An aspartate in a surface loop sits at the centre of this site on the lasso peptide biosynthesis B2 protein from Xanthomonadaceae, and every CDR of the starting nanobody (VHH) reaches it. All structures and binding changes described here are computed predictions, not experimental observations.

Target sequence: MQKPLGHYTEVVAIVLAAKLRLELLPFAQVLDRVARGRRSAGVWNASSPAPEEDRLIRAAAVFRQVRLFVPVGMRCLIDSLALVKFLQKRKLHANIVFGVAIDPFSAHCWVQAGDLVLNDTLGNVASHIPIRVV

Starting nanobody: QVQLQESGGGLVQAGDSLRLSCTTSGSFFRLPIMGWFRQAPGEEREFGASITSRGRTEYADSVKGRFTISRDNAKNTVYLQMNSLKAEDTAVYYCAARLRTVVEPYPPYRYWGQGTQVTVSS

Computed backbone of the complex, before any changes:
Amino acid sequence: MQKPLGHYTEVVAIVLAAKLRLELLPFAQVLDRVARGRRSAGVWNASSPAPEEDRLIRAAAVFRQVRLFVPVGMRCLIDSLALVKFLQKRKLHANIVFGVAIDPFSAHCWVQAGDLVLNDTLGNVASHIPIRVV
Amino acid sequence: QVQLQESGGGLVQAGDSLRLSCTTSGSFFRLPIMGWFRQAPGEEREFGASITSRGRTEYADSVKGRFTISRDNAKNTVYLQMNSLKAEDTAVYYCAARLRTVVEPYPPYRYWGQGTQVTVSS
Repeated sequence: MQKPLGHYTEVVAIVLAAKLRLELLPFAQVLDRVARGRRSAGVWNASSPAPEEDRLIRAAAVFRQVRLFVPVGMRCLIDSLALVKFLQKRKLHANIVFGVAIDPFSAHCWVQAGDLVLNDTLGNVASHIPIRVV
Repeated sequence: QVQLQESGGGLVQAGDSLRLSCTTSGSFFRLPIMGWFRQAPGEEREFGASITSRGRTEYADSVKGRFTISRDNAKNTVYLQMNSLKAEDTAVYYCAARLRTVVEPYPPYRYWGQGTQVTVSS
């Protein structure tokens, strides 16, 4: 078992809840729940201290490590919803960015806090034009 | 796509000041990390200054104390205030942008402007 064993059940629950909500609820309601959760976690601002960024990076790393052992297929939307929820429970702010590419068409999403991408490479992000932020 | 447009270059005398501007356009979530680079004829492009979305700045030793980078998020614009200009500051100045990611330790600047000429006569 990994050292973050105490997070395994939490991450499983968050991932399954994200998957289930996407299957059962209108997409607008799923996004509204993200927005409501962000208000509870506080408001990001440009003067946030550097220790908060370190906590954000560490929490995202824990999520990624634990997520590898969760038996649910990795999909950008489920994982972005789950990561944002995991962060919100820790009073950490991040957004989901939805982007599109053309020629060929591709839709993708990722989690971003300020100028820091938390769950994707810059190659993937740069190939998509952001069209919506939650 | 993020598009960058520099302005404010020109011919000045040594000791003068000049303010460069870089306006970003296109679809993006937040202003990325913005930087200013410069390239003198026959030289490699060198880092000058950068500013993060949170306002943290970095400067090359050659310009520290003389150049100031700032940003106006309402105008999607980044500025480079260049004071006490010297002949060796003569170069094409490029605005550049990047994001950071936890999966890449040294992500490259991926977006570049066309550059603006700054010439400092002695």

Residues are numbered sequentially along each chain, not by an antibody scheme. The aspartate is target D115, and the binder's CDR3 runs along the stretch from there to target L122. CDR1 lies against target V97, Q112, G114, P130 and V133, while CDR2 extends to target W44 and S48. Each candidate makes its swaps in the parent sequence, meaning the best binder design so far.

## Candidate 1: position 100

The predicted effect on affinity of R to Y at position 100 is detrimental. In CDR3, R100 forms salt bridges with target E53 and D115, and its backbone hydrogen bonds to that of target D115 and V117. The tyrosine variant cannot be placed reliably, plausibly because a neutral ring leaves this acidic patch without a countercharge. The parent sequence keeps R100.

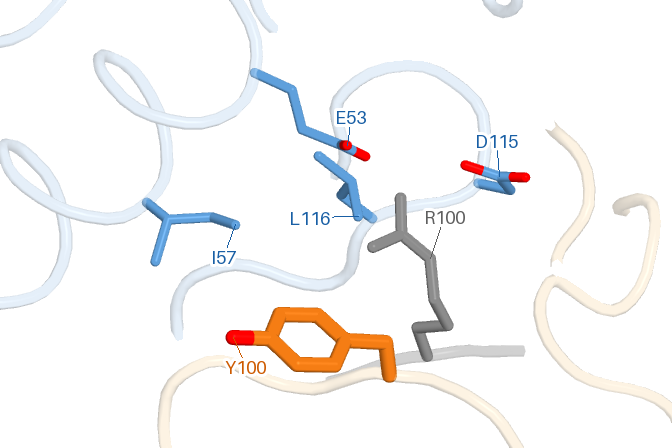
R to Y at position 100 near target E53, I57, D115 and L116, with the old side chain gray, the new one orange and target residues blue. Each close-up shows one of several predicted models, with close polar atoms joined by dashes; only those that persist from model to model count as bonds in the text.

## Candidate 2: positions 28 and 104

Swap F to K at position 28 and E to L at position 104, and the nanobody ends up a weaker binder in the prediction. F28 in CDR1 only grazes target P130, while E104 in CDR3 hydrogen bonds to the backbone of target L122. Leucine's side chain cannot form hydrogen bonds, but with no dependable structure, the loss cannot be assigned to either swap. Both are dropped.

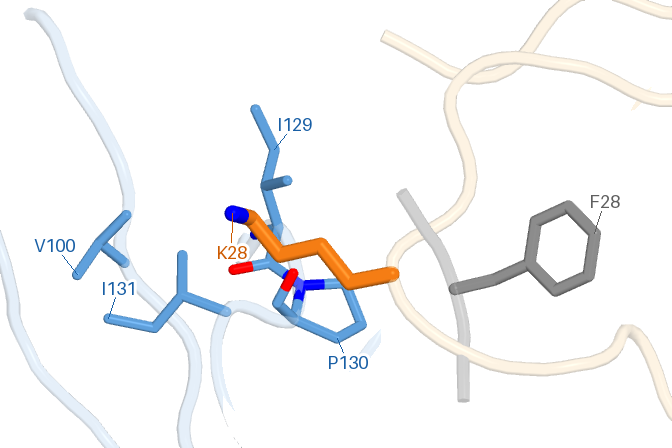
F to K at position 28, laid onto the parent's pose, near target I129, P130 and I131.

## Candidate 3: position 53

Flag on S to D at position 53: predicted affinity loss. S53 in CDR2 rests against target D115. The variant has no trustworthy placement, though repulsion between neighbouring carboxylates is a likely cause. Serine stays.

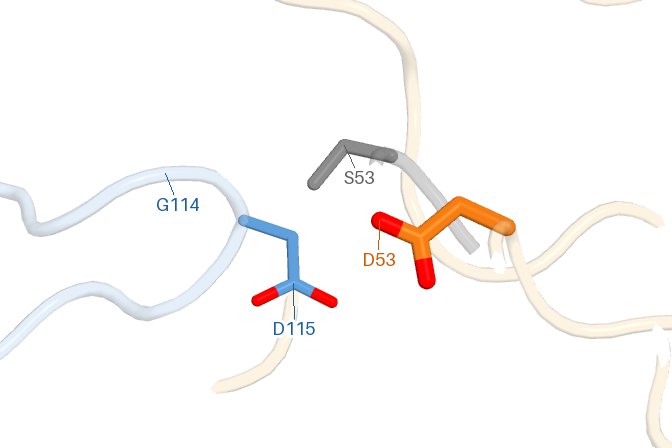
S to D at position 53 beside target G114 and D115.

## Candidate 4: position 54

With R to L at position 54, the binder is expected to bind about as tightly as the parent sequence. R54 in CDR2 touches target W44 and hydrogen bonds to the backbone of target S48, whereas leucine finds no lasting partner. Those contacts appear to contribute little. The swap is not carried forward.

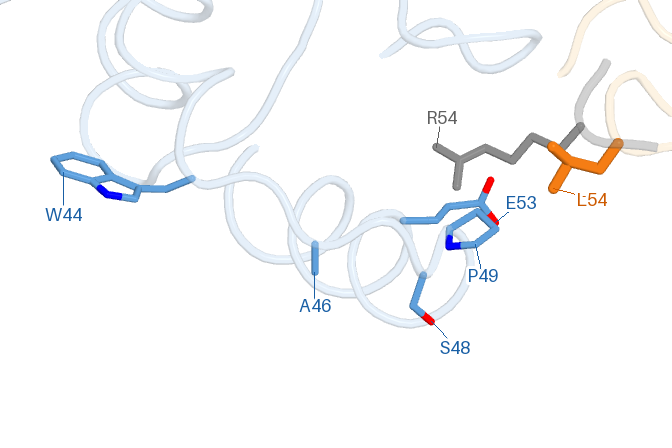
R to L at position 54 near target W44, S48 and E53.

## Candidate 5: position 107

Introduced into this binder, P to A at position 107 is a predicted improvement for binding. P107 in CDR3 lies against target L122, which alanine only brushes. Binder F29 also loses target Q112, and binder L99 loses target L122. These lost contacts do not explain a gain, although removing proline may let the loop relax. A107 enters the parent sequence.

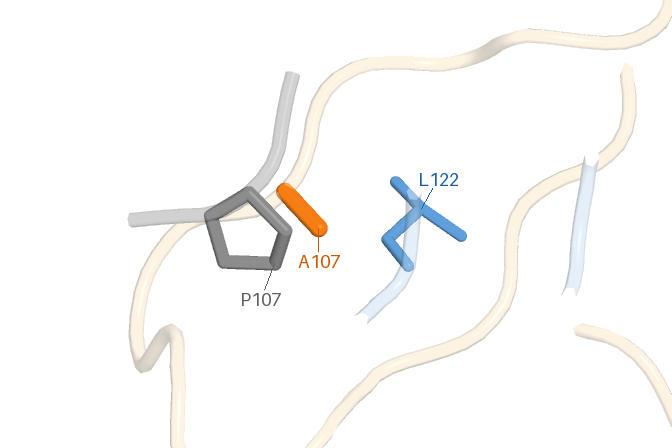
P to A at position 107 beside target L122.

## Candidate 6: positions 99 and 111

The computed effect of L to F at position 99 with Y to V at position 111 is strongly detrimental to affinity. In CDR3, L99 nestles against target Q112, D115 and V117, while Y111 hardly reaches target A126. No reliable complex emerges for the variant. Phenylalanine may be too bulky for leucine's space, but the swap at 111 could also be responsible. Neither is kept.

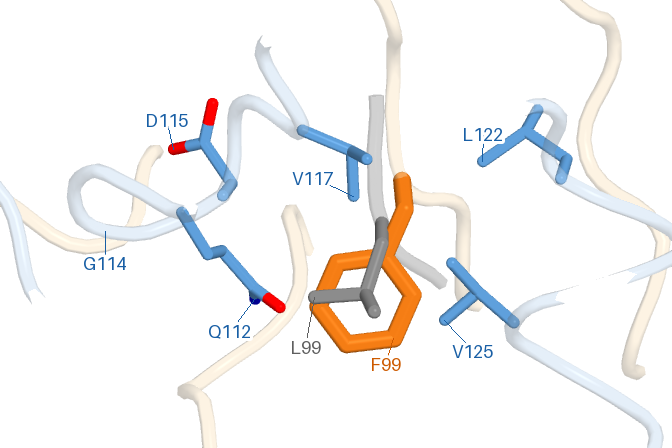
L to F at position 99 among target Q112, D115, V117 and L122.

## Candidate 7: positions 31 and 99

Swap L to S at position 31 and L to S at position 99, and the modelled binder ends up weaker. L31 in CDR1 sits against target G114, and L99 against target Q112, D115 and V117. Both serines merely skim target D115, with S99 also grazing target L122. Lost nonpolar packing probably outweighs gains elsewhere, such as binder F29 meeting target N95 and Q112. The parent sequence retains both leucines.

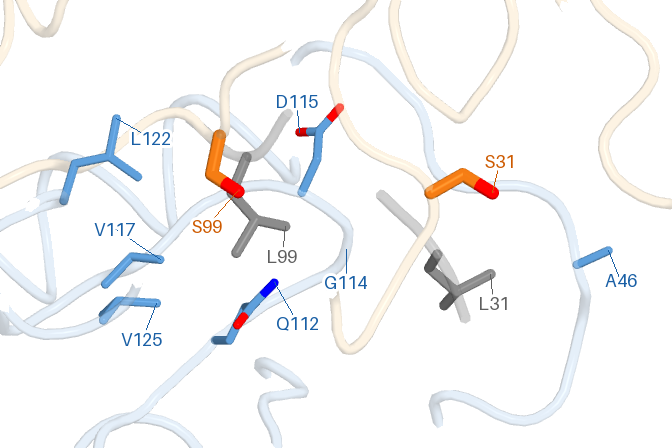
L to S at positions 99 and 31 near target Q112, G114, D115, V117 and L122.

## Candidate 8: positions 28 and 100

Flag on F to P at position 28 with R to Y at position 100: a large predicted affinity loss. Binder F28 now rests on target P130, and R100 still bridges to target E53 and D115. The variant's binding mode is unresolved. Losing the charge probably hurts again, and proline may add a cost by reshaping CDR1. Both swaps are discarded.

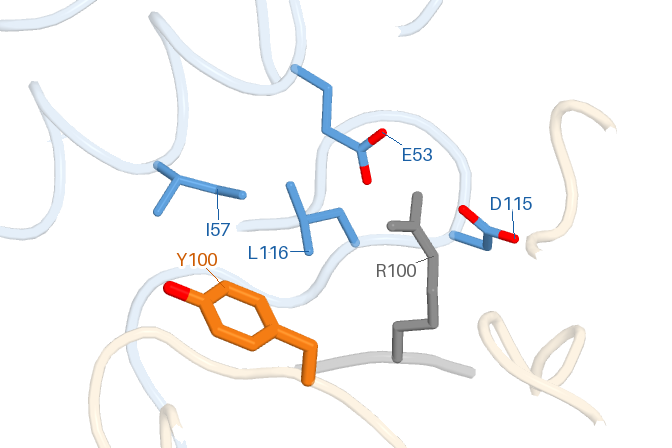
R to Y at position 100 beside target E53, I57, D115 and L116.

## Candidate 9: positions 33 and 100

With I to Y at position 33 and R to Y at position 100, the binder is expected to bind far less tightly. I33 in CDR1 and R100 both contact target D115, so the pair may crowd the aspartate while removing its charged partner. There is no dependable structure to check this against. The parent sequence is unchanged.

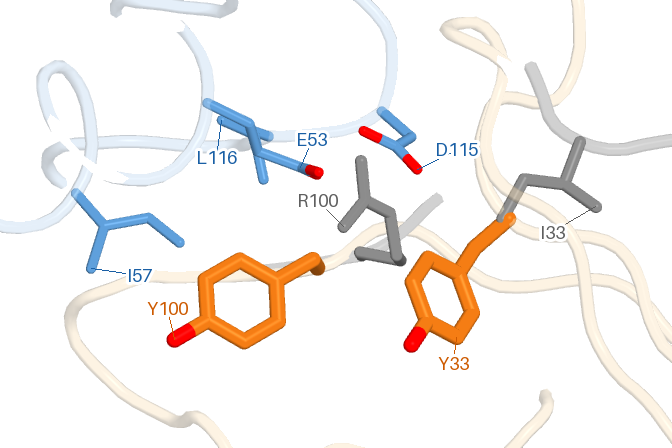
R to Y at position 100 and I to Y at position 33 near target E53, D115 and L116.

## Candidate 10: positions 31 and 101

Introduced together, L to W at position 31 and T to S at position 101 improve predicted binding. Where leucine contacts target G114, tryptophan also spans target N95 and V133. In CDR3, serine preserves threonine's hydrogen bond to the backbone of target D120 and its contact with target L122. The wider CDR1 footprint is a possible explanation, though neither swap is tested alone. Both join the parent sequence.

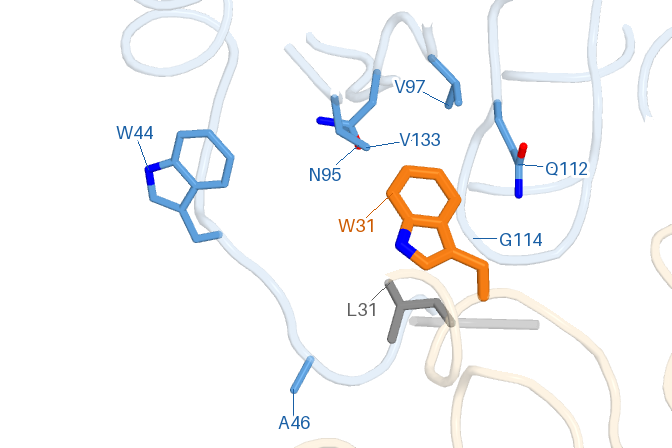
L to W at position 31 near target N95, G114 and V133.

## Candidate 11: position 99

The expected effect on affinity of L to V at position 99 is detrimental. Leucine leans on target D115, whereas valine contacts target L122 instead, and binder F28 loses target P130. The shorter, beta-branched side chain seems to fit less well in this version of CDR3. L99 remains.

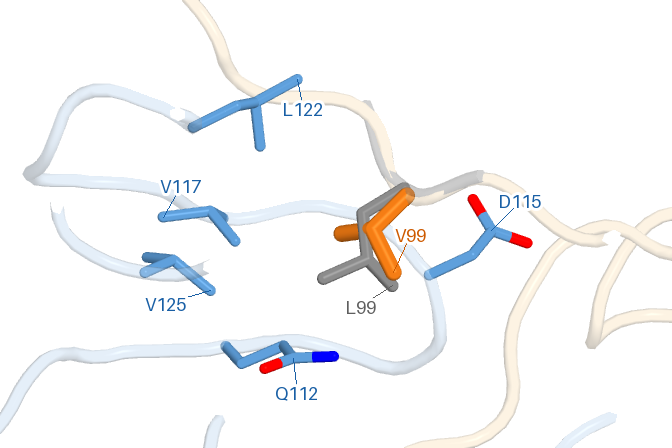
L to V at position 99 among target D115, V117 and L122.

## Candidate 12: positions 32 and 54

Swap P to L at position 32 and R to S at position 54, and the nanobody is predicted to end up a stronger binder. Position 32 in CDR1 only brushes target D115 with either residue. In this parent, R54 touches target S47 and S48 and forms a salt bridge with target E53, all of which serine gives up. Meanwhile, binder W31 gains a backbone hydrogen bond to target Q112, perhaps because replacing the adjacent proline frees the loop. Both swaps are carried forward, and their separate contributions are unknown.

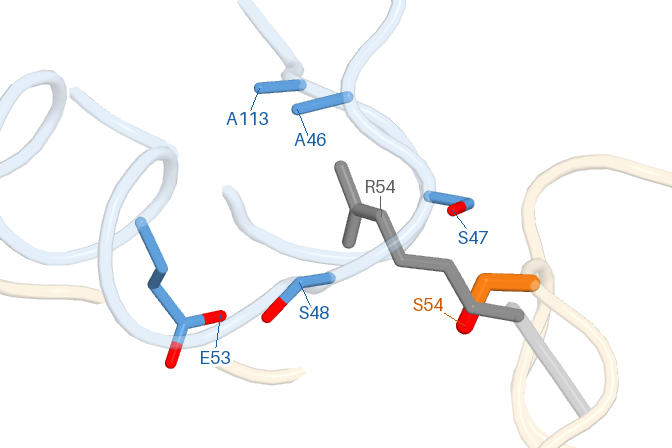
R to S at position 54 near target S47, S48 and E53.

## Candidate 13: positions 99 and 107

Flag on L to V at position 99 with A to G at position 107: little predicted change in affinity. Valine keeps leucine's contact with target V117 but loses target D115. Glycine, like alanine, scarcely touches target L122, and binder R110 shifts from target L122 to A126. Valine's earlier cost may be offset by a more flexible CDR3 or by the changed parent. Neither swap is adopted.

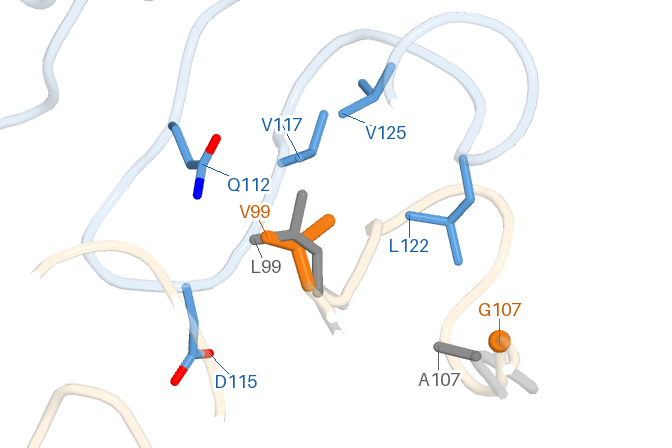
L to V at position 99 and A to G at position 107 near target D115, V117 and L122.

## Candidate 14: position 33

With I to T at position 33, the binder is expected to bind less tightly. Isoleucine's packing against target D115 gives way to a hydrogen bond with the same residue, and binder R110 again moves from target L122 to A126. The new bond may not repay the lost packing and the cost of stripping water from a hydroxyl. I33 stays.

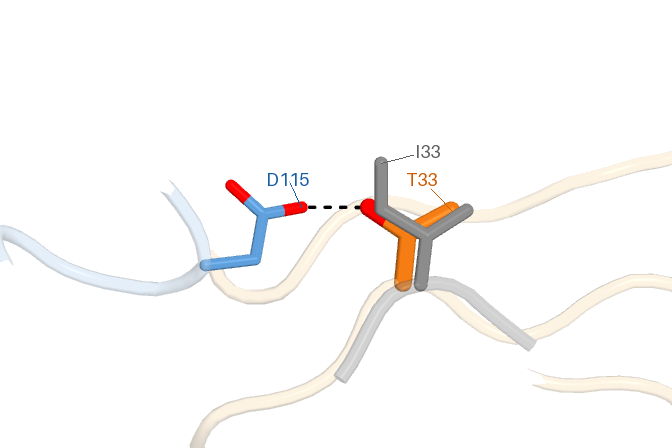
I to T at position 33 beside target D115.

## Candidate 15: positions 31 and 103

Introduced into this binder, W to L at position 31 and V to L at position 103 are a modelled improvement for binding. L31 keeps the backbone hydrogen bond to target Q112 and the contacts with target G114 and V133, trading packing against N95 for Q112. In CDR3, L103 still touches target D120 but reaches the helix residue R64 in place of T121. Binder F28 loses target V133. Tryptophan's bulk appears dispensable in this setting, and the longer reach at 103 may help. Both swaps enter the parent sequence.

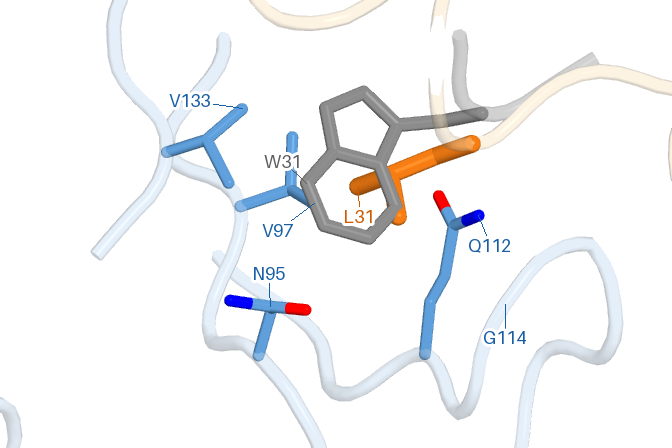
W to L at position 31 near target N95, Q112, G114 and V133.

## Candidate 16: positions 54 and 106

For S to R at position 54 with Y to W at position 106, essentially no effect on affinity is expected. Serine has no stable partner, whereas arginine hydrogen bonds to the backbone of target S48. In CDR3, tryptophan loses tyrosine's glancing contact with target L122. Both positions look peripheral, although opposing effects could cancel. The parent sequence stands.

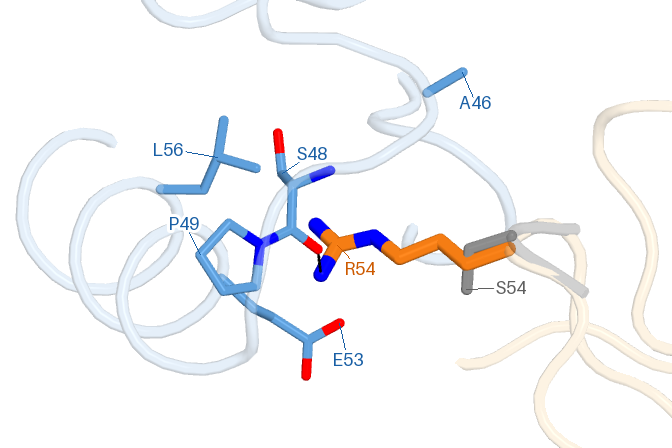
S to R at position 54 near target S48, P49 and E53.

## The resulting design

Candidate 15 is the best design overall, with a confidently modelled interface and far better predicted binding than the start. It carries P to L at position 32, R to S at position 54, T to S at position 101, V to L at position 103 and P to A at position 107.

Final sequence: QVQLQESGGGLVQAGDSLRLSCTTSGSFFRLLIMGWFRQAPGEEREFGASITSSGRTEYADSVKGRFTISRDNAKNTVYLQMNSLKAEDTAVYYCAARLRSVLEPYAPYRYWGQGTQVTVSS

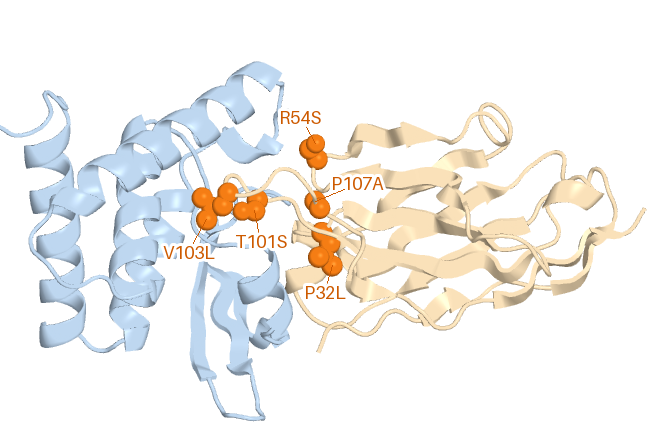
The whole final complex, with the target pale blue, the binder pale orange and side chains that differ from the start as orange spheres.

## What this target wants

The predictions favor a CDR3 that pairs its backbone with the target loop through binder R100 and V102, with the arginine's positive charge set against target E53 and D115. Nonpolar side chains line this pairing: binder L99 meets target D115 and V117, V102 meets target L116 and L118, and L103 meets target R64 and D120. The binder's polar S101 and E104 hydrogen bond to the target backbone at D120 and L122.

Around target D115, the favored binder residues are an aliphatic I33 and a small, neutral S53, which hydrogen bonds to the aspartate in the final model. Binder F28 and L31 provide nonpolar cover for the patch formed by target V97, Q112, G114, P130 and V133. Alanine is preferred to proline at binder position 107, leucine at 32 is part of a successful pair, and position 54 appears tolerant.

The predictions disfavor tyrosine in place of binder R100, an aspartate at 53 and threonine at 33. Leucine is the safest choice at 99, where valine is at best neutral and both phenylalanine and serine appear only in losing pairs. An added hydrogen bond or salt bridge is not enough on its own to signal better predicted binding.